Target, a bacterial endoribonuclease L-PSP: MSIIKQVEGLKPNGHYALAVVDGGRIYVSGQFSVSLENGEKVFGTVEDEAKRVLSNIDKILKAAGSSAAKILKSTVYVDDLKNWDKINDIYSSFFKDHIHARTIICVKELHYGFKLEMDVIAGF

Starting nanobody: QVQLVESGGGLVQPGRSLRLSCAASGYSFDVFAMAWYRQAPGKQRELVASINAVGSTKYADSVKGRFTISRDNGKNTVYLQMNSLKPEDTAVYYCNVGSGTYWGQGTQVTVSS

In silico complex, binder last:
């Protein structure tokens, strides 16, 4: 088991890894809308936050030589299920013909007041 | 602080071989992709070879069968074995770790009579 501690400004804020590589899979910890350059929080519409989160996840995967095209499973945590269609549109635009297992679940609240958090499992 | 140090460049005659090395310090990169890029004068930087976290490799068509990328995670080092060198291989070769995250300063390879 090997760990990724940081990719540019993306790093964990606690006792966990940014990502874990094991058994031909990469497991990415939950990501919020933070700046790739300096790790500062970037709030916006749910669409803005989703696009940044997906871009950050792709960067983390690419650092290991994977990519968003290799995602097998994603989990999306939202603060309001009324945002379902917006998230589905962002997924369709971002992933195009890449289809993977997905869960979208509404939670009571997300850290720092973000509208969306995501984690993923990818191959290579 | 992360540092990448390339070595092994130089002037060589066509048909000869060189081995480039890139040693990384300040962090263990056994889970990171490693790659070699090159840039000839007046051209865009291009991928030469890459190796990902699980050891899978990719090569530019122009170097397939002649160049071999490998890594030694114990030494935190990536290598490029360059055989059957051609004048067209003349370029500055750059080490890259993390798919664009960290770059070396480059080492010159010149292939000429």
């Amino acid at each position: 088991m090997s760990i990724i501690k940081q990719v540019e400004g993306l790093k964990p804020n606690g006792h966990y890894a940014l990502a874990v590589v094991d058994g031909g899979r990469i497991y990415v910890s939950g990501q919020f809308s933070v700046s790739l350059e300096n790790g500062e929080k970037v709030f916006g519409t749910v669409e803005d936050e989703a696009k940044r989160v997906l871009s950050n996840i792709d960067k983390i995967l690419k650092a290991a030589g994977s990519s968003a095209a290799k995602i097998l499973k994603s989990t999306v945590y939202v603060d309001d299920l009324k945002n379902w269609d917006k998230i589905n549109d962002i997924y369709s635009s971002f992933f195009k013909d890449h289809i993977h297992a997905r869960t979208i679940i509404c939670v009571k609240e997300l850290h720092y007041g973000f509208k969306l958090e995501m984690d993923v499992i990818a191959g290579f | 602080q992360v540092q990448l140090v390339e070595s092994g460049g130089g002037l060589v005659q066509p048909g000869r071989s060189l081995r480039l090395s890139c040693a990384a310090s300040g962090y263990s990169f056994d889970v990171f992709a490693m790659a070699w890029y090159r840039q000839a004068p007046g051209k865009q930087r291009e991928l030469v070879a890459s190796i990902n976290a699980v050891g899978s490799t990719k090569y530019a068509d122009s170097v397939k069968g002649r160049f071999t990328i490998s890594r030694d995670n114990g030494k935190n080092t990536v290598y490029l074995q360059m055989n059957s060198l051609k004048p067209e291989d003349t370029a500055v070769y750059y080490c890259n770790v993390g798919s664009g995250t960290y770059w070396g300063q480059g080492t010159q390879v010149t292939v000429s009579s």

The site on the target combines strand residues (Ser2 to Ile4, and Val21), the end of a helix (Lys59 and Lys62 to Ala64) and nearby loop residues, including Gly65 and Phe124. Each chain is numbered sequentially, without an antibody scheme.

Both the structures and the effect of each replacement are inferred from computer predictions, not measured. Each candidate is made from, and compared with, the working design, meaning the best one so far.

## Tyrosine 27 to leucine

Tyr27, in the binder's CDR1, rests against target Lys5 and hydrogen-bonds to its backbone. Does leucine here help, hurt or make no difference?

It is predicted to hurt. The candidate has no reliable placement on the target, so its contacts are unknown. Leucine may be too small to stand in for the ring.

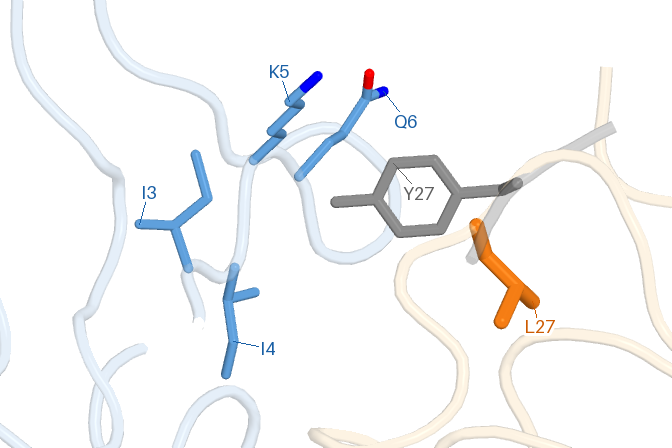
Binder tyrosine 27 (gray) to leucine (orange), with target Ile3 to Gln6 in blue. Dashes in these pictures mark polar contacts in a single prediction; the text follows the consensus of the predictions, so the two can differ.

## Tyrosine 27 to phenylalanine

Phenylalanine keeps the ring of binder Tyr27, the neighbor of target Lys5, and omits its hydroxyl. Does this weaken or strengthen the association?

It weakens the modelled association, and again no dependable arrangement emerges. An aromatic ring alone appears insufficient; tyrosine's extra size or polar group may matter.

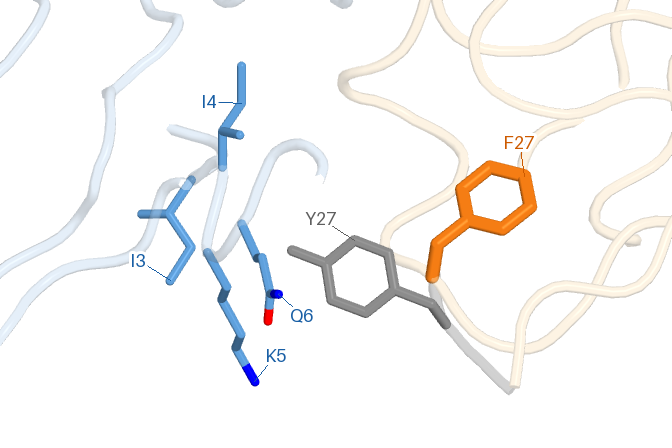
Binder tyrosine 27 to phenylalanine, beside target Ile3 to Gln6.

## Serine 99 to phenylalanine

Ser99, in the binder's CDR3, touches target Lys62 and hydrogen-bonds to its backbone. Is phenylalanine an upgrade?

No, it is a predicted downgrade, and the binder's position becomes uncertain. A bulky ring with no hydrogen-bonding group probably suits this helix end less well than a small hydroxyl does.

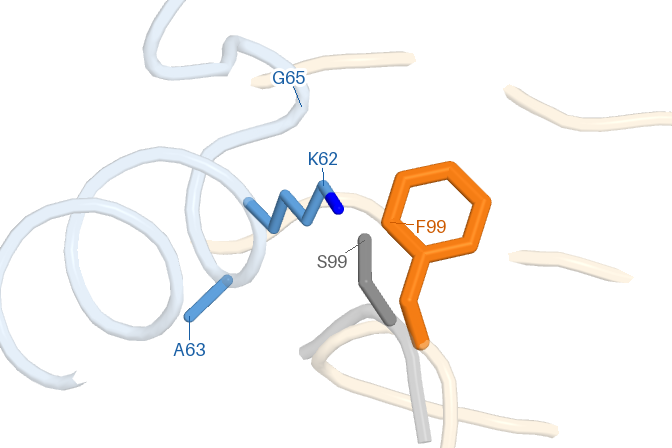
Binder serine 99 to phenylalanine, near target Lys62, Ala63 and Gly65.

## Valine 31 to arginine

Val31, in the binder's CDR1, sits against target Ser2, Ile4 and Val21. Is arginine an upgrade over the working design for binding?

No, the prediction is a downgrade, with no convincing fit. A long, charged side chain is likely hard to accommodate on this largely nonpolar strand surface.

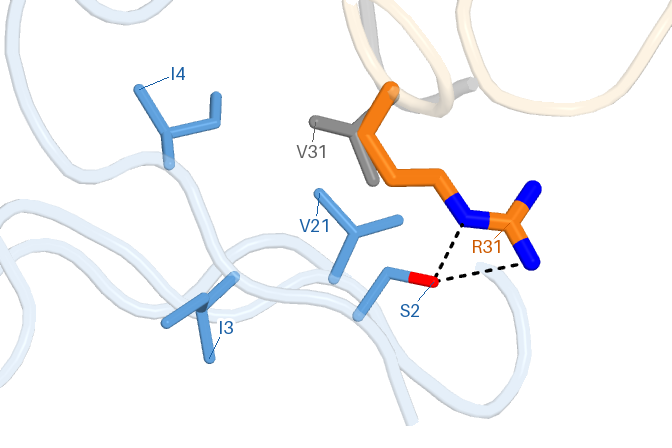
Binder valine 31 to arginine, facing target Ser2, Ile3, Ile4 and Val21.

## Asparagine 52 to glutamine

Asn52, in the binder's CDR2, lies against target Gly65. Does the binder hold on more tightly with glutamine?

Seemingly not; its predicted grip loosens greatly, and it cannot be placed with confidence. Glutamine carries the same amide one carbon farther out, which suggests that reach matters beside the target's backbone.

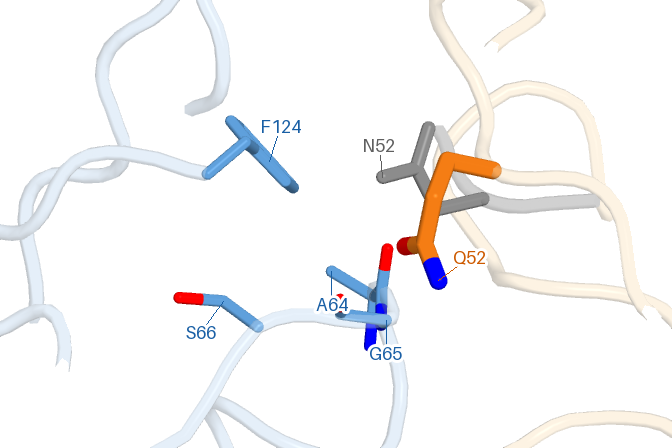
Binder asparagine 52 to glutamine, overlaid on the earlier design's pose, with target Ala64 to Ser66 and Phe124.

## Asparagine 52 to threonine

Threonine exchanges the amide of binder Asn52, next to target Gly65, for a hydroxyl and a methyl group. Is that helpful, harmful or neutral?

It is very harmful in the prediction, leaving no trustworthy view of the contacts. Being small and polar is apparently not enough; asparagine's particular shape may be needed.

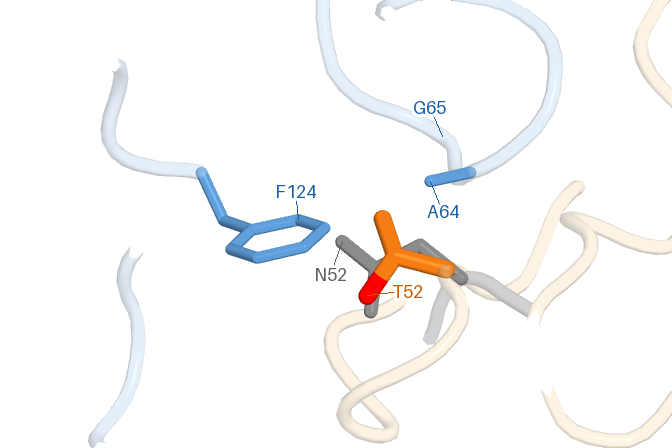
Binder asparagine 52 to threonine, near target Ala64, Gly65 and Phe124.

## Alanine 53 to aspartate

Ala53, in the binder's CDR2, nestles against target Ala64 and Phe124, and its backbone hydrogen-bonds to that of Ala64. Does aspartate weaken or strengthen the association?

It sharply weakens the computed association, and no clear binding arrangement remains. The likely cost is forcing a larger, charged group into a snug nonpolar spot.

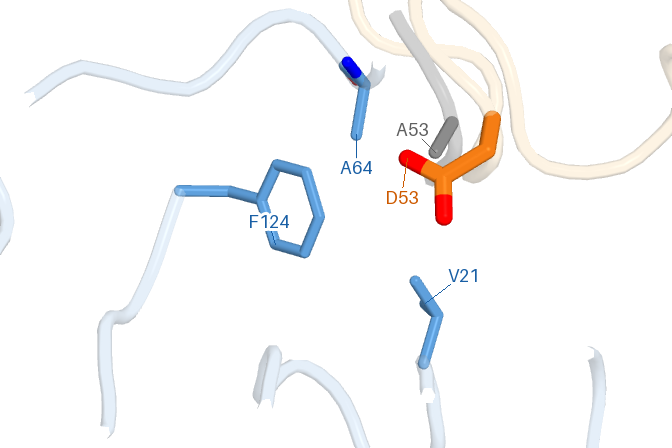
Binder alanine 53 to aspartate, overlaid on the earlier design's pose, with target Val21, Ala64 and Phe124.

## Tyrosine 27 to tryptophan

The working design is still the starting nanobody, whose Tyr27 touches and hydrogen-bonds to target Lys5. Is tryptophan an upgrade?

Yes, a predicted upgrade, and it joins the working design. Trp27 itself has no lasting contact with the target. However, binder Asp30 gains a contact with target Ile4 and a hydrogen bond to the Lys5 backbone, while binder Val31 trades its contact with target Ile4 for a backbone hydrogen bond to Ile3. Given how leucine and phenylalanine fare, a large ring bearing a polar group may help position CDR1.

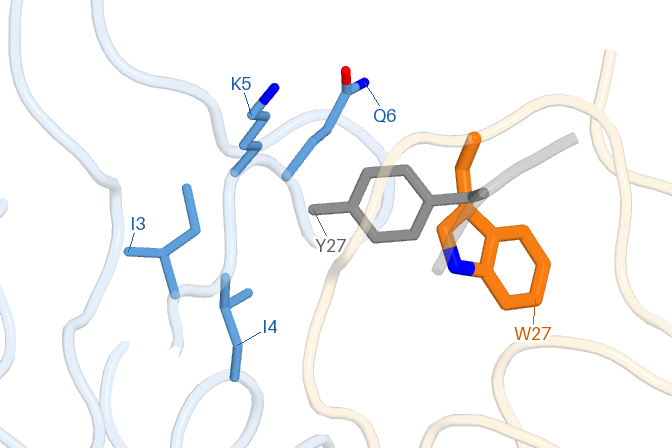
Binder tyrosine 27 to tryptophan, beside target Ile3 to Gln6.

## Aspartate 30 to serine

Asp30, in the binder's CDR1, now touches target Ile4 and Lys5 and hydrogen-bonds to the Lys5 backbone. Does serine improve on the working design?

No, predicted binding takes a step down. Ser30 makes no consistent target contact, and binder Asn52 loses a contact with target Phe124. Serine may be too short to reach aspartate's partners.

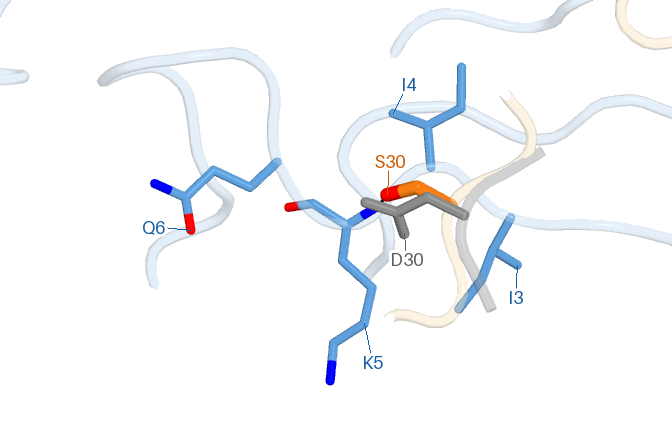
Binder aspartate 30 to serine, alongside target Ile3 to Gln6.

## Valine 54 to isoleucine

Val54, in the binder's CDR2, leans on target Phe124. Does isoleucine give a tighter hold?

Seemingly not; the modelled grip stays similar, and valine is retained. Ile54 keeps target Phe124 and also reaches Gly24. Meanwhile binder Val31 gains packing against target Ile3 and Ile4, but CDR1 loses its hydrogen bonds to target Ile3 and Lys5. These gains and losses may roughly cancel.

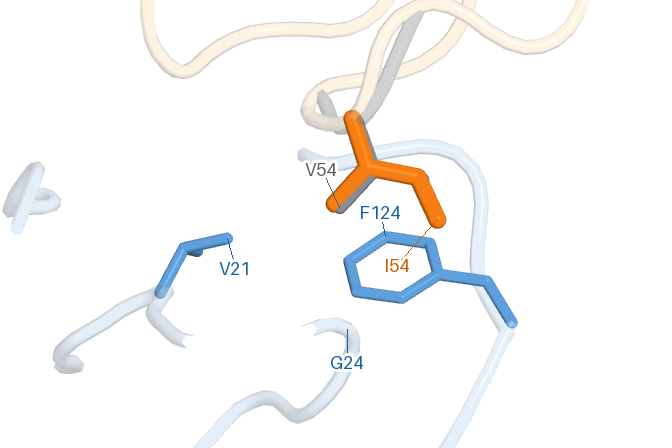
Binder valine 54 to isoleucine, near target Val21, Gly24 and Phe124.

## Alanine 33 to tyrosine

Ala33, in the binder's CDR1, touches target Ala64 and shares a backbone hydrogen bond with Ala63. Does tyrosine help, hurt or change nothing?

It hurts, according to the prediction. Tyr33 keeps the backbone bond but meets target Gly65 in place of Ala64. The CDR1 hydrogen bonds to target Ile3 and Lys5 disappear, as does binder Asn52's contact with target Phe124, suggesting that the ring nudges both loops out of place.

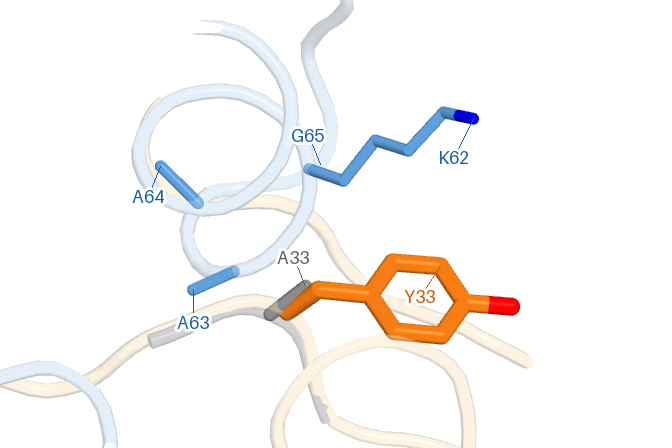
Binder alanine 33 to tyrosine, beside target Lys62 to Gly65.

## Glycine 98 to phenylalanine

Gly98, in the binder's CDR3, only grazes target Lys62 and Ala63. Does phenylalanine weaken or strengthen the association?

It weakens the predicted association, although Phe98 settles against target Val7 and Ala63. CDR1 changes its contacts just as it does with the neutral Ile54, so that shift alone does not explain the result. Perhaps CDR3 needs glycine's flexibility or small size.

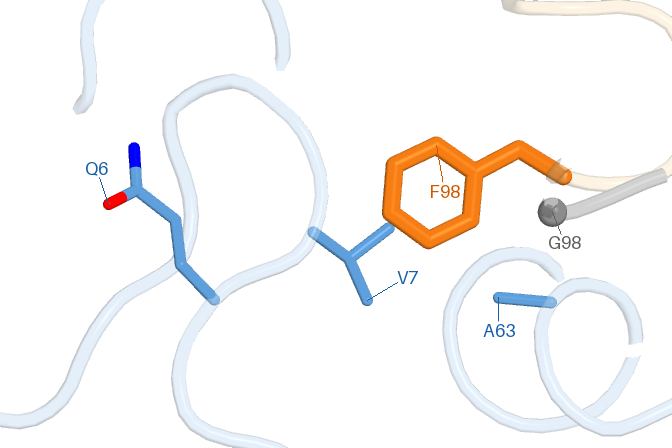
Binder glycine 98 to phenylalanine, near target Gln6, Val7 and Ala63.

## Valine 31 to alanine

In the working design, binder Val31 touches target Ser2 and Val21 and shares a backbone hydrogen bond with Ile3. Is alanine an upgrade?

Yes, a computed upgrade, carried forward with Trp27. Ala31 fits against target Ser2, Ile3, Ile4 and Val21, and binder Trp27 now reaches target Gln6. A lone methyl group probably lets the loop sit closer to the strands. That appears to outweigh losing the hydrogen bonds to target Ile3 and Lys5, along with some packing by binder Asp30 and Asn52.

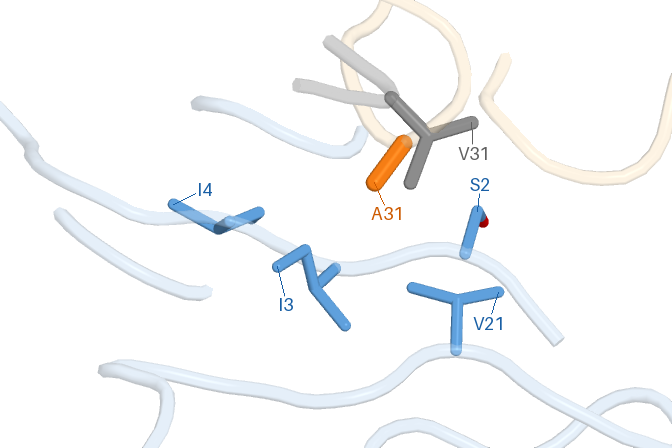
Binder valine 31 to alanine, facing target Ser2, Ile3, Ile4 and Val21.

## Threonine 101 to leucine

Thr101, in the binder's CDR3, makes only glancing contact with target Glu8. Is leucine an upgrade over the working design?

Yes, binding is expected to improve, and Leu101 is kept alongside Trp27 and Ala31. It lies against target Val7 and Glu8. The longer, nonpolar side chain plausibly spans a gap to cover the valine and the hydrocarbon part of the glutamate.

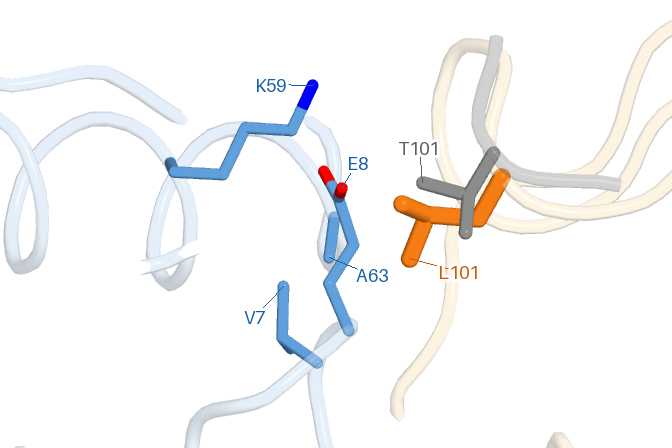
Binder threonine 101 to leucine, near target Val7, Glu8, Lys59 and Ala63.

## Alanine 53 to tyrosine

Binder Ala53 now sits among target Val21, Ala64 and Phe124, still sharing a backbone hydrogen bond with Ala64. Does the tyrosine candidate hold on more tightly?

Seemingly not; its computed grip is far looser. Tyr53 touches target Val21 and Phe124 but loses Ala64, hydrogen bond included, and binder Ala31 parts from target Ile3. The ring probably props CDR2 away from the helix end.

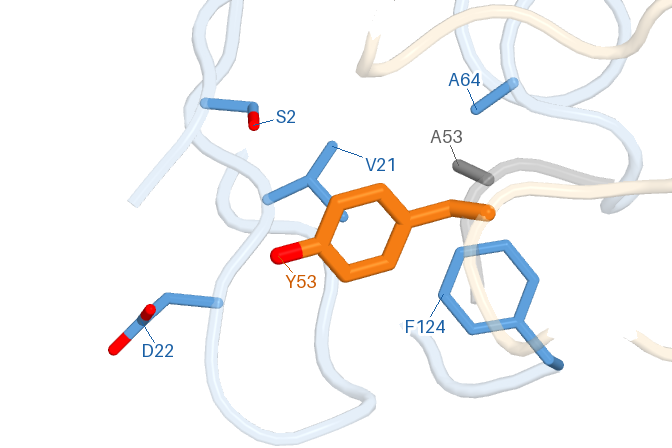
Binder alanine 53 to tyrosine, with target residues including Val21, Ala64 and Phe124.

## Asparagine 52 to valine

At this stage, binder Asn52 touches both Gly65 and Phe124 of the target. Is valine helpful, harmful or neutral?

It is predicted to be harmful. Val52 keeps both contacts, but neighboring binder Ala53 loses target Val21 and Ala64, including the backbone hydrogen bond. Together with the glutamine and threonine results, this suggests that asparagine shapes CDR2 so that Ala53 can seat itself.

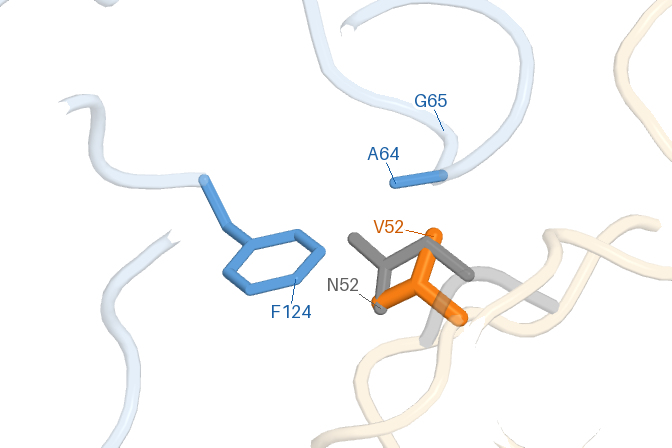
Binder asparagine 52 to valine, near target Ala64, Gly65 and Phe124.

## Alanine 31 to tyrosine

Binder Ala31 contacts target Ser2, Ile3, Ile4 and Val21. Does tyrosine weaken or strengthen the association?

It greatly weakens the modelled association, so alanine stays. Tyr31 still meets target Ser2, Ile3 and Ile4 but loses Val21. Like arginine, it seems too large for this spot.

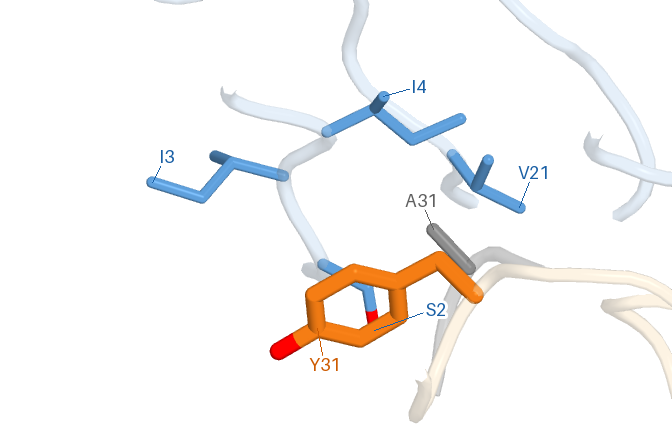
Binder alanine 31 to tyrosine, facing target Ser2, Ile3, Ile4 and Val21.

## The resulting design

The best design overall combines tyrosine 27 to tryptophan, valine 31 to alanine and threonine 101 to leucine. It is predicted to be far better than the starting nanobody, and its interface is modelled with confidence.

Final nanobody: QVQLVESGGGLVQPGRSLRLSCAASGWSFDAFAMAWYRQAPGKQRELVASINAVGSTKYADSVKGRFTISRDNGKNTVYLQMNSLKPEDTAVYYCNVGSGLYWGQGTQVTVSS

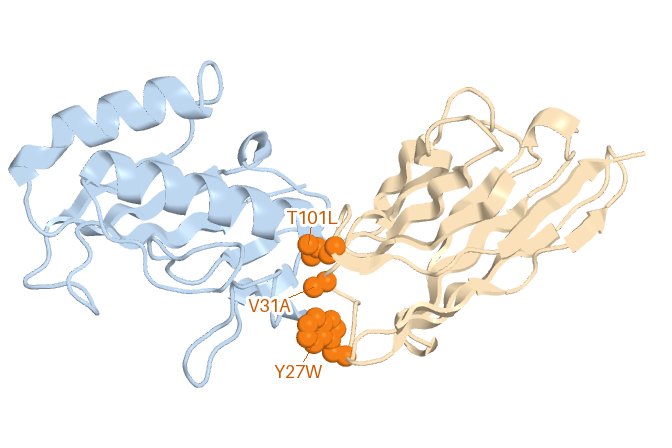
The final complex, with the target pale blue, the binder pale orange and side chains that differ from the start as orange spheres.

The predictions favor small side chains where the binder comes close to this target. Binder Ala31 fits the strand surface, while Ala33 and Ala53 form backbone hydrogen bonds with target Ala63 and Ala64, respectively. Asparagine is preferred at binder position 52, probably for loop shape, and serine at 99, where it bonds to the backbone of target Lys62.

Larger hydrophobic groups are favored around these anchors: binder Trp27 beside target Gln6, binder Leu101 against target Val7 and Glu8, and valine or isoleucine at binder position 54 on target Phe124. Binder Phe32 also touches target Ile4 and Ala63, though no candidate tests it.

The predictions argue against bulky rings at binder positions 31, 33, 53, 98 and 99, and against arginine at 31, aspartate at 53, serine at 30, and leucine or phenylalanine at 27. Above all, they favor keeping binder positions 31 and 53 small and leaving Asn52 in place.